Nanobody substitutions against an Alphaproteobacteria transposase

This site mixes greasy and polar chemistry. Its strands and loops present aliphatic, aromatic and proline side chains next to charged groups, amides and exposed backbone. A binder has to cover the nonpolar surface without stripping water from polar groups that then find no partner. The target is a transposase from Alphaproteobacteria, possibly a single domain of it, and the binder is a 114-residue nanobody. All structures here are modeled, so read every effect on binding as a prediction, not a measurement.

Target sequence: MSTRAQIAIQLGPEEWAHVYVHFDGYPAHMLPALARWKPEDILSAREIRQVTPEALDCFSPPRDPRILSRPTREFAHLYMWIGCQWVHVVPQADAPGV

Starting nanobody: QVQLQESGGGLVQAGGSLRLSCAASGSISSDVNWGWYRQAPGKQREFVAISIRGHNFYAGSVKGRFTISRDNAKNTVYLQMNSLEPEDTAVYYCNVIQGDGDYWGQGTQVTVSA

Predicted structure:
């Protein structure tokens, strides 16, 4: 099942890389599969067709990750590397985030 | 070097509310990622909420019930927990990511009785 997602990795205070994932971007698939991968692996892949425990199936040629000033959900799901683990996050609809 | 101290935990009945606080000692940039995690007995620590540059993100299981907020003047982050359920019972941990530092508090117990 095709469910598009992004993986957001912080490179600096206002610099977040968003790596696209084309297939199976839903949490029940992504979280177990991502557990074997580190942020460096995801960044090196740049653009991913599917994350599995065995491989990062990448586009050829991959596009560079989108660099944004903050984590942004542009597709169905957003994942981040926080506290040395991959997390599925849901943005608050309202800004500011009181 | 940052030290974090959680407070505000306790025993509450289902449907009730609690507000957790986490105070930081030391210099905290406005650019830090400041968040909350929780760990129930026999389970892995799980993400609850995080504040990144004034934008808030939640685990799906708590969205709409929990609200993270921060008071930079007091070097403190809060977690307002409403509509509490027994499944929210856990030790809640405060976390700050600043530069290459990853700082954790000792945790505060929240127990929600039926």
């Amino acid at each position: 099942m095709s469910t598009r997602a992004q993986i957001a990795i912080q490179l600096g205070p206002e610099e977040w890389a968003h790596v696209y994932v084309h297939f199976d971007g839903y949490p029940a698939h992504m979280l177990p599969a991502l557990a074997r991968w580190k942020p460096e692996d995801i960044l090196s892949a740049r653009e991913i067709r599917q994350v599995t425990p065995e491989a990062l199936d990448c586009f050829s040629p991959p596009r560079d990750p989108r660099i944004l000033s903050r984590p942004t959900r542009e597709f169905a799901h957003l994942y981040m590397w926080i506290g040395c683990q991959w997390v599925h996050v849901v943005p608050q609809a309202d800004a500011p985030g009181v | 070097q940052v030290q974090l101290q959680e407070s505000g935990g306790g025993l509450v009945q289902a449907g009730g509310s609690l507000r957790l606080s986490c105070a930081a000692s030391g210099s905290i940039s406005s650019d830090v990622n400041w968040g909350w995690y929780r760990q129930a007995p026999g389970k892995q620590r799980e993400f609850v909420a995080i504040s990144i540059r004034g934008h808030n993100f939640y685990a799906g299981s708590v969205k709409g019930r929990f609200t993270i907020s921060r008071d930079n003047a007091k070097n403190t982050v809060y977690l307002q927990m409403n509509s509490l359920e027994p499944e929210d019972t856990a030790v809640y941990y405060c976390n700050v990511i600043q530069g290459d530092g990853d700082y954790w508090g000792q945790g505060t117990q929240v127990t929600v009785s039926a």

Residues are numbered sequentially along each chain, not by an antibody scheme. Each mutant is made from, and compared with, the parent sequence, meaning the leading design at that point.

1. What happens with His55 to Tyr in CDR2, together with Gln98 to Leu in CDR3? Predicted affinity increases. His55 hydrogen bonds to the target's Arg70 and rests against it, while Tyr55 keeps only the close contact, an arrangement that generally suits an aromatic ring beside arginine. Neither Gln98 nor Leu98 touches the target consistently. Position 55 is thus the easier explanation, but the substitutions are not tested separately. Both enter the parent sequence.

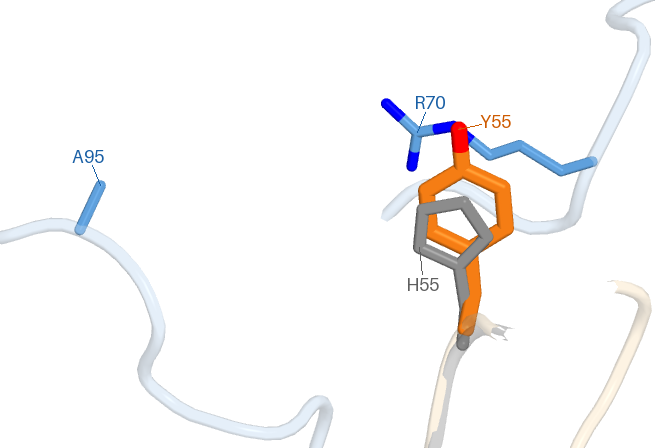
His55 to Tyr near the target's Arg70 and Ala95, with the old side chain gray, the new one orange and target residues blue. In every panel, a dashed line is a polar contact in that particular model; only those that persist from model to model count as bonds in the text.

2. How does Tyr58 to Phe, in CDR2, affect binding? The mutant is predicted to bind more tightly. Both residues form a backbone-to-backbone hydrogen bond with the target's Val90 and lie against its Gln92. The hydroxyl appears dispensable, though the unchanged contacts do not explain the gain. Phe58 is carried forward.

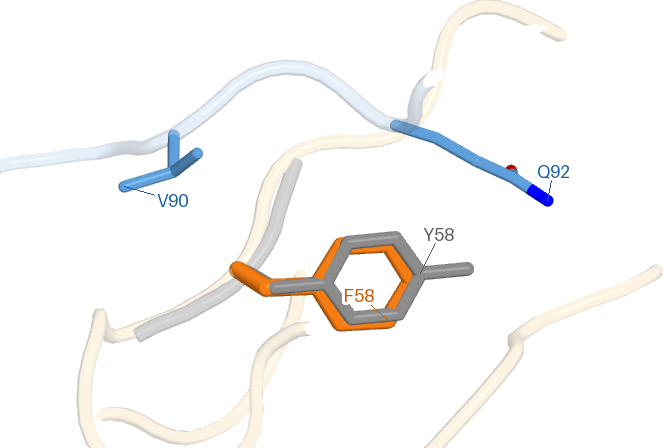
Tyr58 to Phe, with the target's Val90 and Gln92.

3. What follows from Phe57 to Thr in CDR2? By the model, the mutant is far less likely to bind. Phe57 lies against the target's Pro71, Leu78, Val89 and Pro91, a wholly nonpolar group. With Thr57, the model finds no reliable placement for the nanobody. A short, partly polar side chain probably cannot cover what the ring covers, and Phe57 stays.

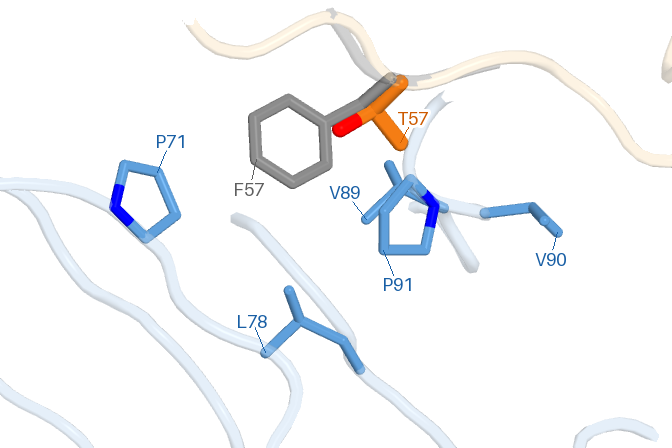
Phe57 to Thr, overlaid on the parent's pose, with the target's Pro71, Leu78, Val89, Val90 and Pro91.

4. What is the effect of pairing Asn56 to Thr with Phe58 to Gln, both in CDR2? The pair is predicted to destabilize the complex greatly. Yet Thr56 keeps the hydrogen bonding and close contact that Asn56 has with the target's Gln92, and Gln58 still bonds to the Val90 backbone and touches Gln92. The binder's framework residues Thr67 and Ile68 even gain contacts with Gln92. These interactions do not account for the loss, and neither substitution can be blamed individually. The parent sequence is unchanged.

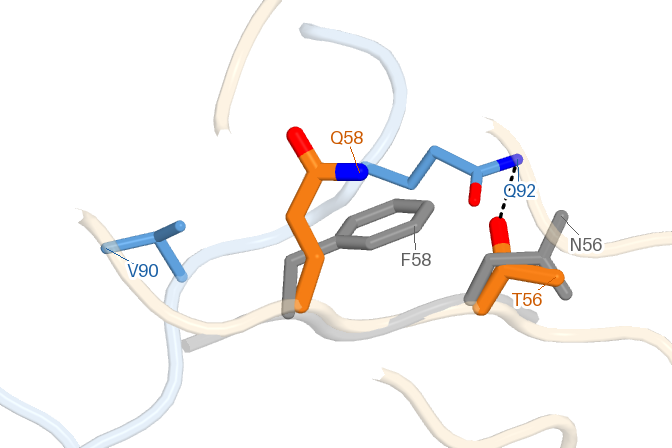
Asn56 to Thr and Phe58 to Gln, with the target's Val90 and Gln92.

5. How does a mutant with Asn33 to His in CDR1 and Tyr55 to Trp in CDR2 fare? Predicted affinity decreases. Asn33 hydrogen bonds to the target's Gln10, whereas His33 only grazes Gln10 and Trp16. Trp55 rests on the target's Arg70 as Tyr55 does. Elsewhere, the binder's Tyr37 loses contact with the target's Ile82, and its Ile52 with the target's Pro71. The missing hydrogen bond or a shift caused by the larger rings could be responsible. Neither substitution is kept.

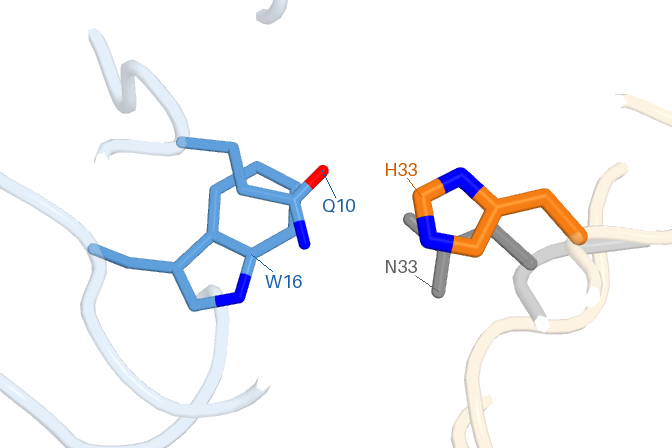
Asn33 to His, with the target's Gln10 and Trp16.

6. What does Phe57 to Leu do? It is predicted to diminish binding sharply. Leu57 still reaches the target's Pro71, Val89 and Pro91, and touches Met80 in place of Leu78, while the binder's Asn56 loses a hydrogen bond to the target's Gln92. Since leucine is also hydrophobic, the result suggests that the size and flat shape of the ring matter. The parent sequence retains Phe57.

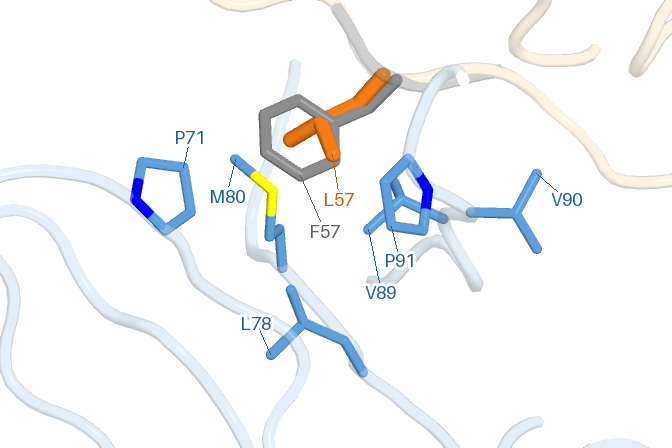
Phe57 to Leu, with the target's Pro71, Leu78, Met80, Val89, Val90 and Pro91.

7. What if Ile52 to Phe is combined with Arg53 to Tyr in CDR2? The mutant is much less likely to bind, by the model. In the parent sequence, Ile52 nestles against the target's Trp16, Pro71 and Met80, and Arg53 forms a salt bridge with its Glu14 and a hydrogen bond to its Ser69 backbone. The mutant has no dependable bound structure. Crowding at 52 and loss of the charge at 53 are both plausible causes, which this pair cannot distinguish. Both substitutions are dropped.

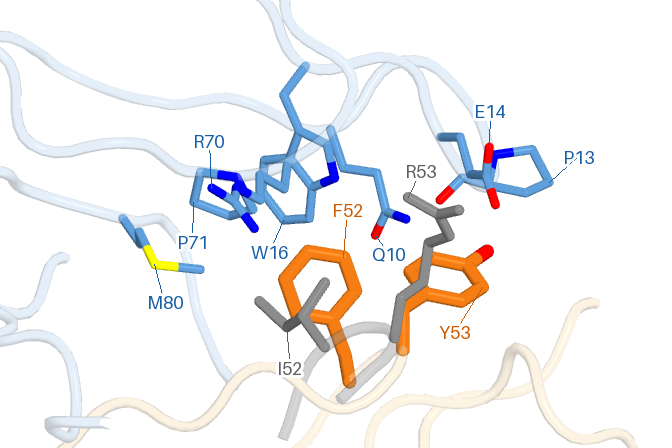
Ile52 to Phe and Arg53 to Tyr, with target residues including Glu14, Trp16, Pro71 and Met80.

8. What comes of Asn56 to Leu along with Phe58 to Trp? This mutant is predicted to bind more weakly. The backbone hydrogen bonds to the target's Gln92 and Val90 survive, and both new side chains touch Gln92. Leu56, however, has no polar side chain to supply the additional hydrogen bond that Asn56 makes to Gln92. That loss or the bulk of Trp58 may contribute, but neither is isolated. The parent sequence stands.

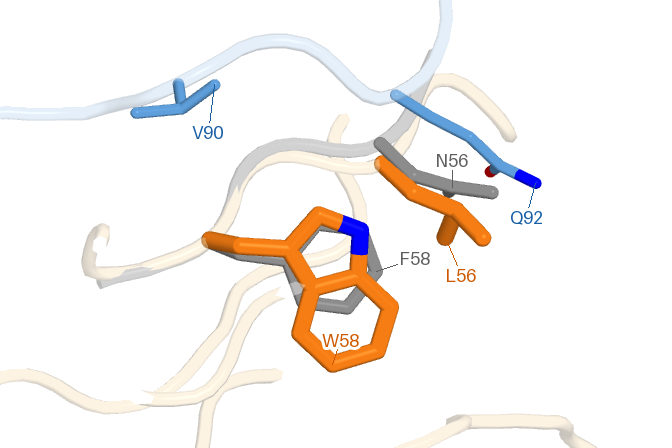
Asn56 to Leu and Phe58 to Trp, with the target's Val90 and Gln92.

9. How does the complex respond to Phe57 to Val? Predicted affinity decreases steeply. The ring's contacts with the target's Pro71, Leu78, Val89 and Pro91 give way to an uncertain binding arrangement. Valine resembles threonine in shape but has no hydroxyl, so polarity alone is unlikely to explain the Thr57 result. Both are probably too small, and Val57 is discarded.

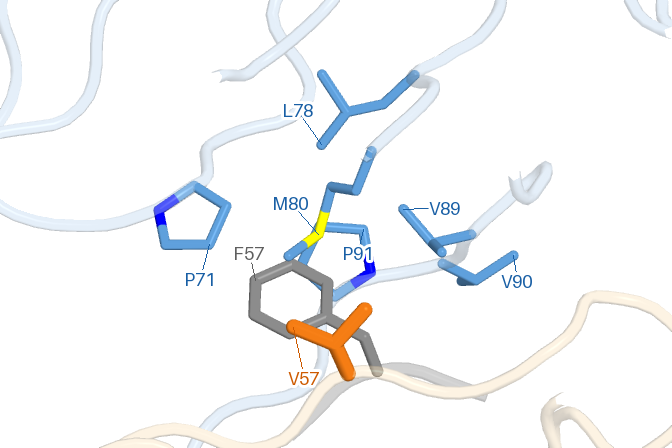
Phe57 to Val, with the target's Pro71, Leu78, Met80, Val89, Val90 and Pro91.

10. What does Ile52 to Phe do on its own? The substitution is predicted to destabilize the complex severely, and the model cannot settle on a bound position. The space that Ile52 occupies beside the target's Trp16, Pro71 and Met80 seems unable to take a rigid ring. This substitution would be enough to explain mutant 7, leaving the effect of Tyr53 unknown. Ile52 remains.

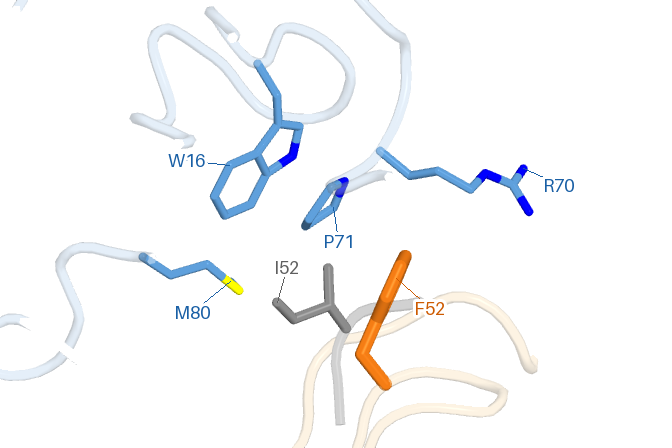
Ile52 to Phe, with the target's Trp16, Arg70, Pro71 and Met80.

11. What results from Ile50 to Glu in CDR2? Binding becomes far less likely, according to the model. Ile50 meets the target's Ile82 in a simple hydrocarbon contact, and no trustworthy complex emerges with Glu50. A carboxylate here would presumably give up water with no compensating charge on Ile82. The parent sequence keeps Ile50.

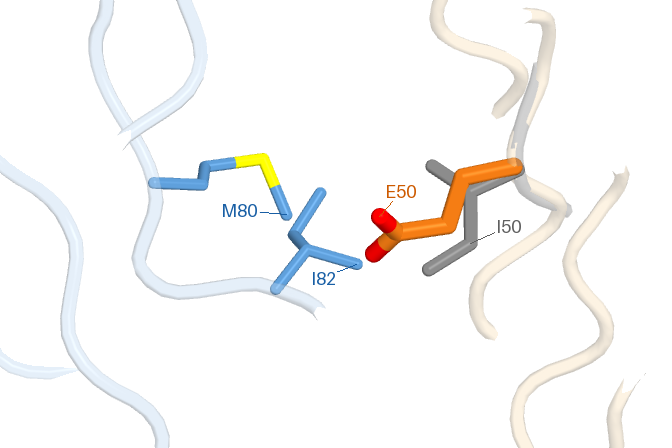
Ile50 to Glu, overlaid on the parent's pose, with the target's Met80 and Ile82.

12. Where does Phe57 to Ile leave the design? The mutant is predicted to bind far more weakly and has no well-defined docking position. Isoleucine is larger than valine and strongly hydrophobic, but it apparently cannot span the target's Pro71, Leu78, Val89 and Pro91 as Phe57 does. This fits the threonine, leucine and valine results, and phenylalanine is retained.

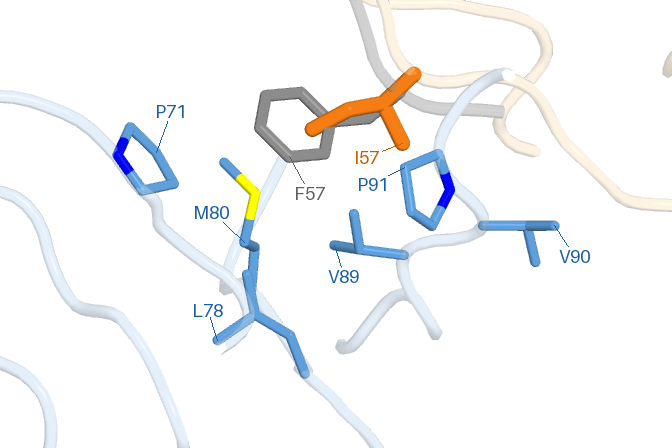
Phe57 to Ile, with the target's Pro71, Leu78, Met80, Val89, Val90 and Pro91.

13. What is the consequence of Ile52 to Ala? A large decrease in affinity is predicted, again without a reliable bound structure. A methyl group probably leaves a gap where Ile52 touches the target's Trp16, Pro71 and Met80. Taken with the phenylalanine result, this suggests a space that needs filling but is easily overfilled. Ala52 is not adopted.

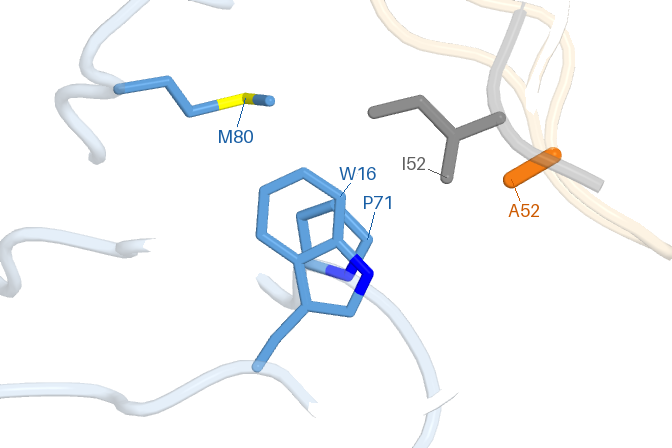
Ile52 to Ala, with the target's Trp16, Pro71 and Met80.

14. What happens when Asp31 to Tyr in CDR1 accompanies Leu98 to Gln in CDR3? Predicted affinity is essentially unchanged. Asp31 only brushes the target's Pro13, whereas Tyr31 lies against Pro13 and Glu14 and hydrogen bonds to Glu14. Position 98 makes no lasting target contact with either residue. The new contacts may be worth little, or the return to Gln98 may offset them. The parent sequence keeps Asp31 and Leu98.

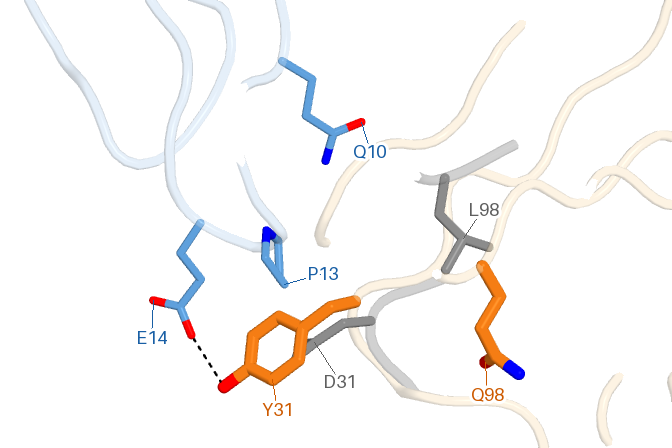
Asp31 to Tyr and Leu98 to Gln, with the target's Gln10, Pro13 and Glu14.

15. How does Asp31 to Phe perform? It is predicted to boost binding. In place of the glancing contact between Asp31 and the target's Pro13, Phe31 rests against the target's Glu14. Added contact and removal of a negative charge near Glu14 may both help. Tyr31 offers these too, but that mutant also differs at position 98, so the two rings cannot be compared cleanly. Phe31 joins the parent sequence.

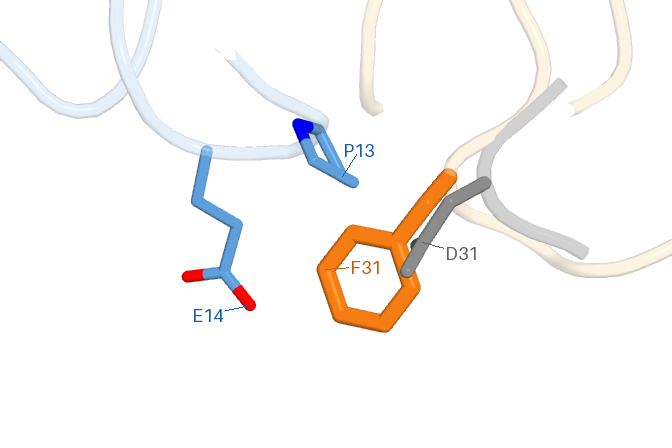
Asp31 to Phe, with the target's Pro13 and Glu14.

16. What does Phe58 to Leu bring? The substitution is predicted to stabilize the complex. Leu58 preserves the backbone bond to the target's Val90 and the contact with its Gln92. In the binder's framework, Lys63 gains a hydrogen bond to the target's Pro91 backbone, Thr67 touches Gln92, and the Ile68 backbone bonds to Gln92, while Asn56 in CDR2 gives up one of its bonds to that residue. A smaller nonpolar side chain may let this target loop settle against the framework. The Thr67 and Ile68 contacts also appear in mutant 4, however, so they do not guarantee a gain. Leu58 is kept.

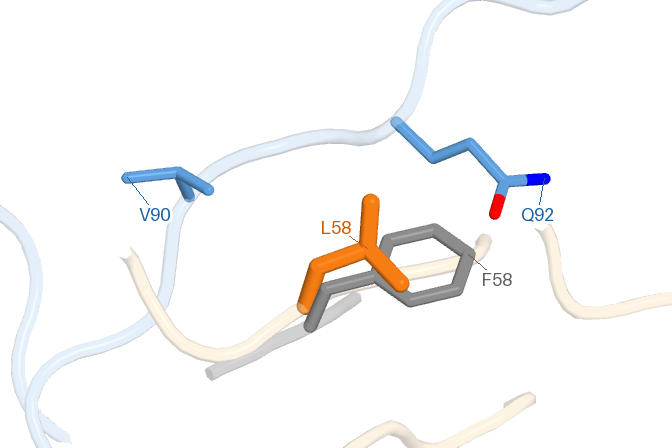
Phe58 to Leu, with the target's Val90 and Gln92.

Mutant 16 is the best design overall. It carries Asp31 to Phe, His55 to Tyr, Tyr58 to Leu and Gln98 to Leu. It is predicted to bind much more tightly than the starting nanobody, and its interface is modeled with confidence.

Final nanobody: QVQLQESGGGLVQAGGSLRLSCAASGSISSFVNWGWYRQAPGKQREFVAISIRGYNFLAGSVKGRFTISRDNAKNTVYLQMNSLEPEDTAVYYCNVILGDGDYWGQGTQVTVSA

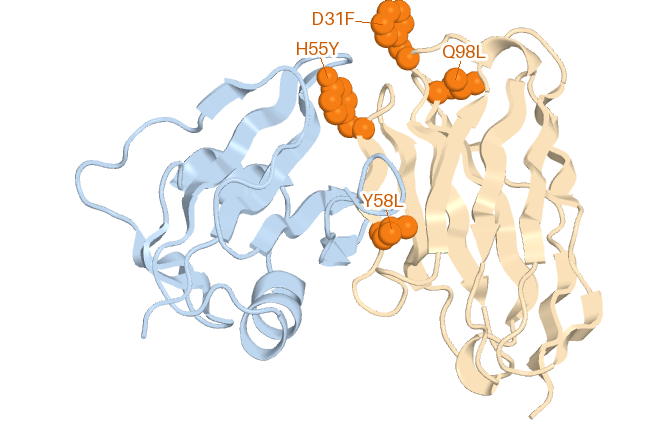
The final complex, with the target pale blue, the binder pale orange and side chains that differ from the start as orange spheres.

The predictions favor a binder built around closely fitted nonpolar side chains in CDR2. They call for Phe57 over the target's Pro71, Met80, Val89 and Pro91, the medium-sized Ile52 against its Trp16, Pro71 and Met80, and hydrophobic Ile50 against its Ile82. The binder's Phe47 extends this surface to the target's Val87 and Val89, though it is never varied.

Around that core, the favored design pairs Asn33 with the target's Gln10, Arg53 with its Glu14 and Tyr55 with its Arg70, although no single substitution tests these pairings. Binder positions 56 and 58 hold the target's Gln92 and Val90 through backbone hydrogen bonds, with leucine preferred to phenylalanine, and phenylalanine to tyrosine, at 58. Phenylalanine is preferred to aspartate at 31, even though its Glu14 contact is not evident in the final model. Above all, the predictions argue against smaller, nonaromatic side chains at 57, a bulky ring or a tiny side chain at 52, and a negative charge at 50.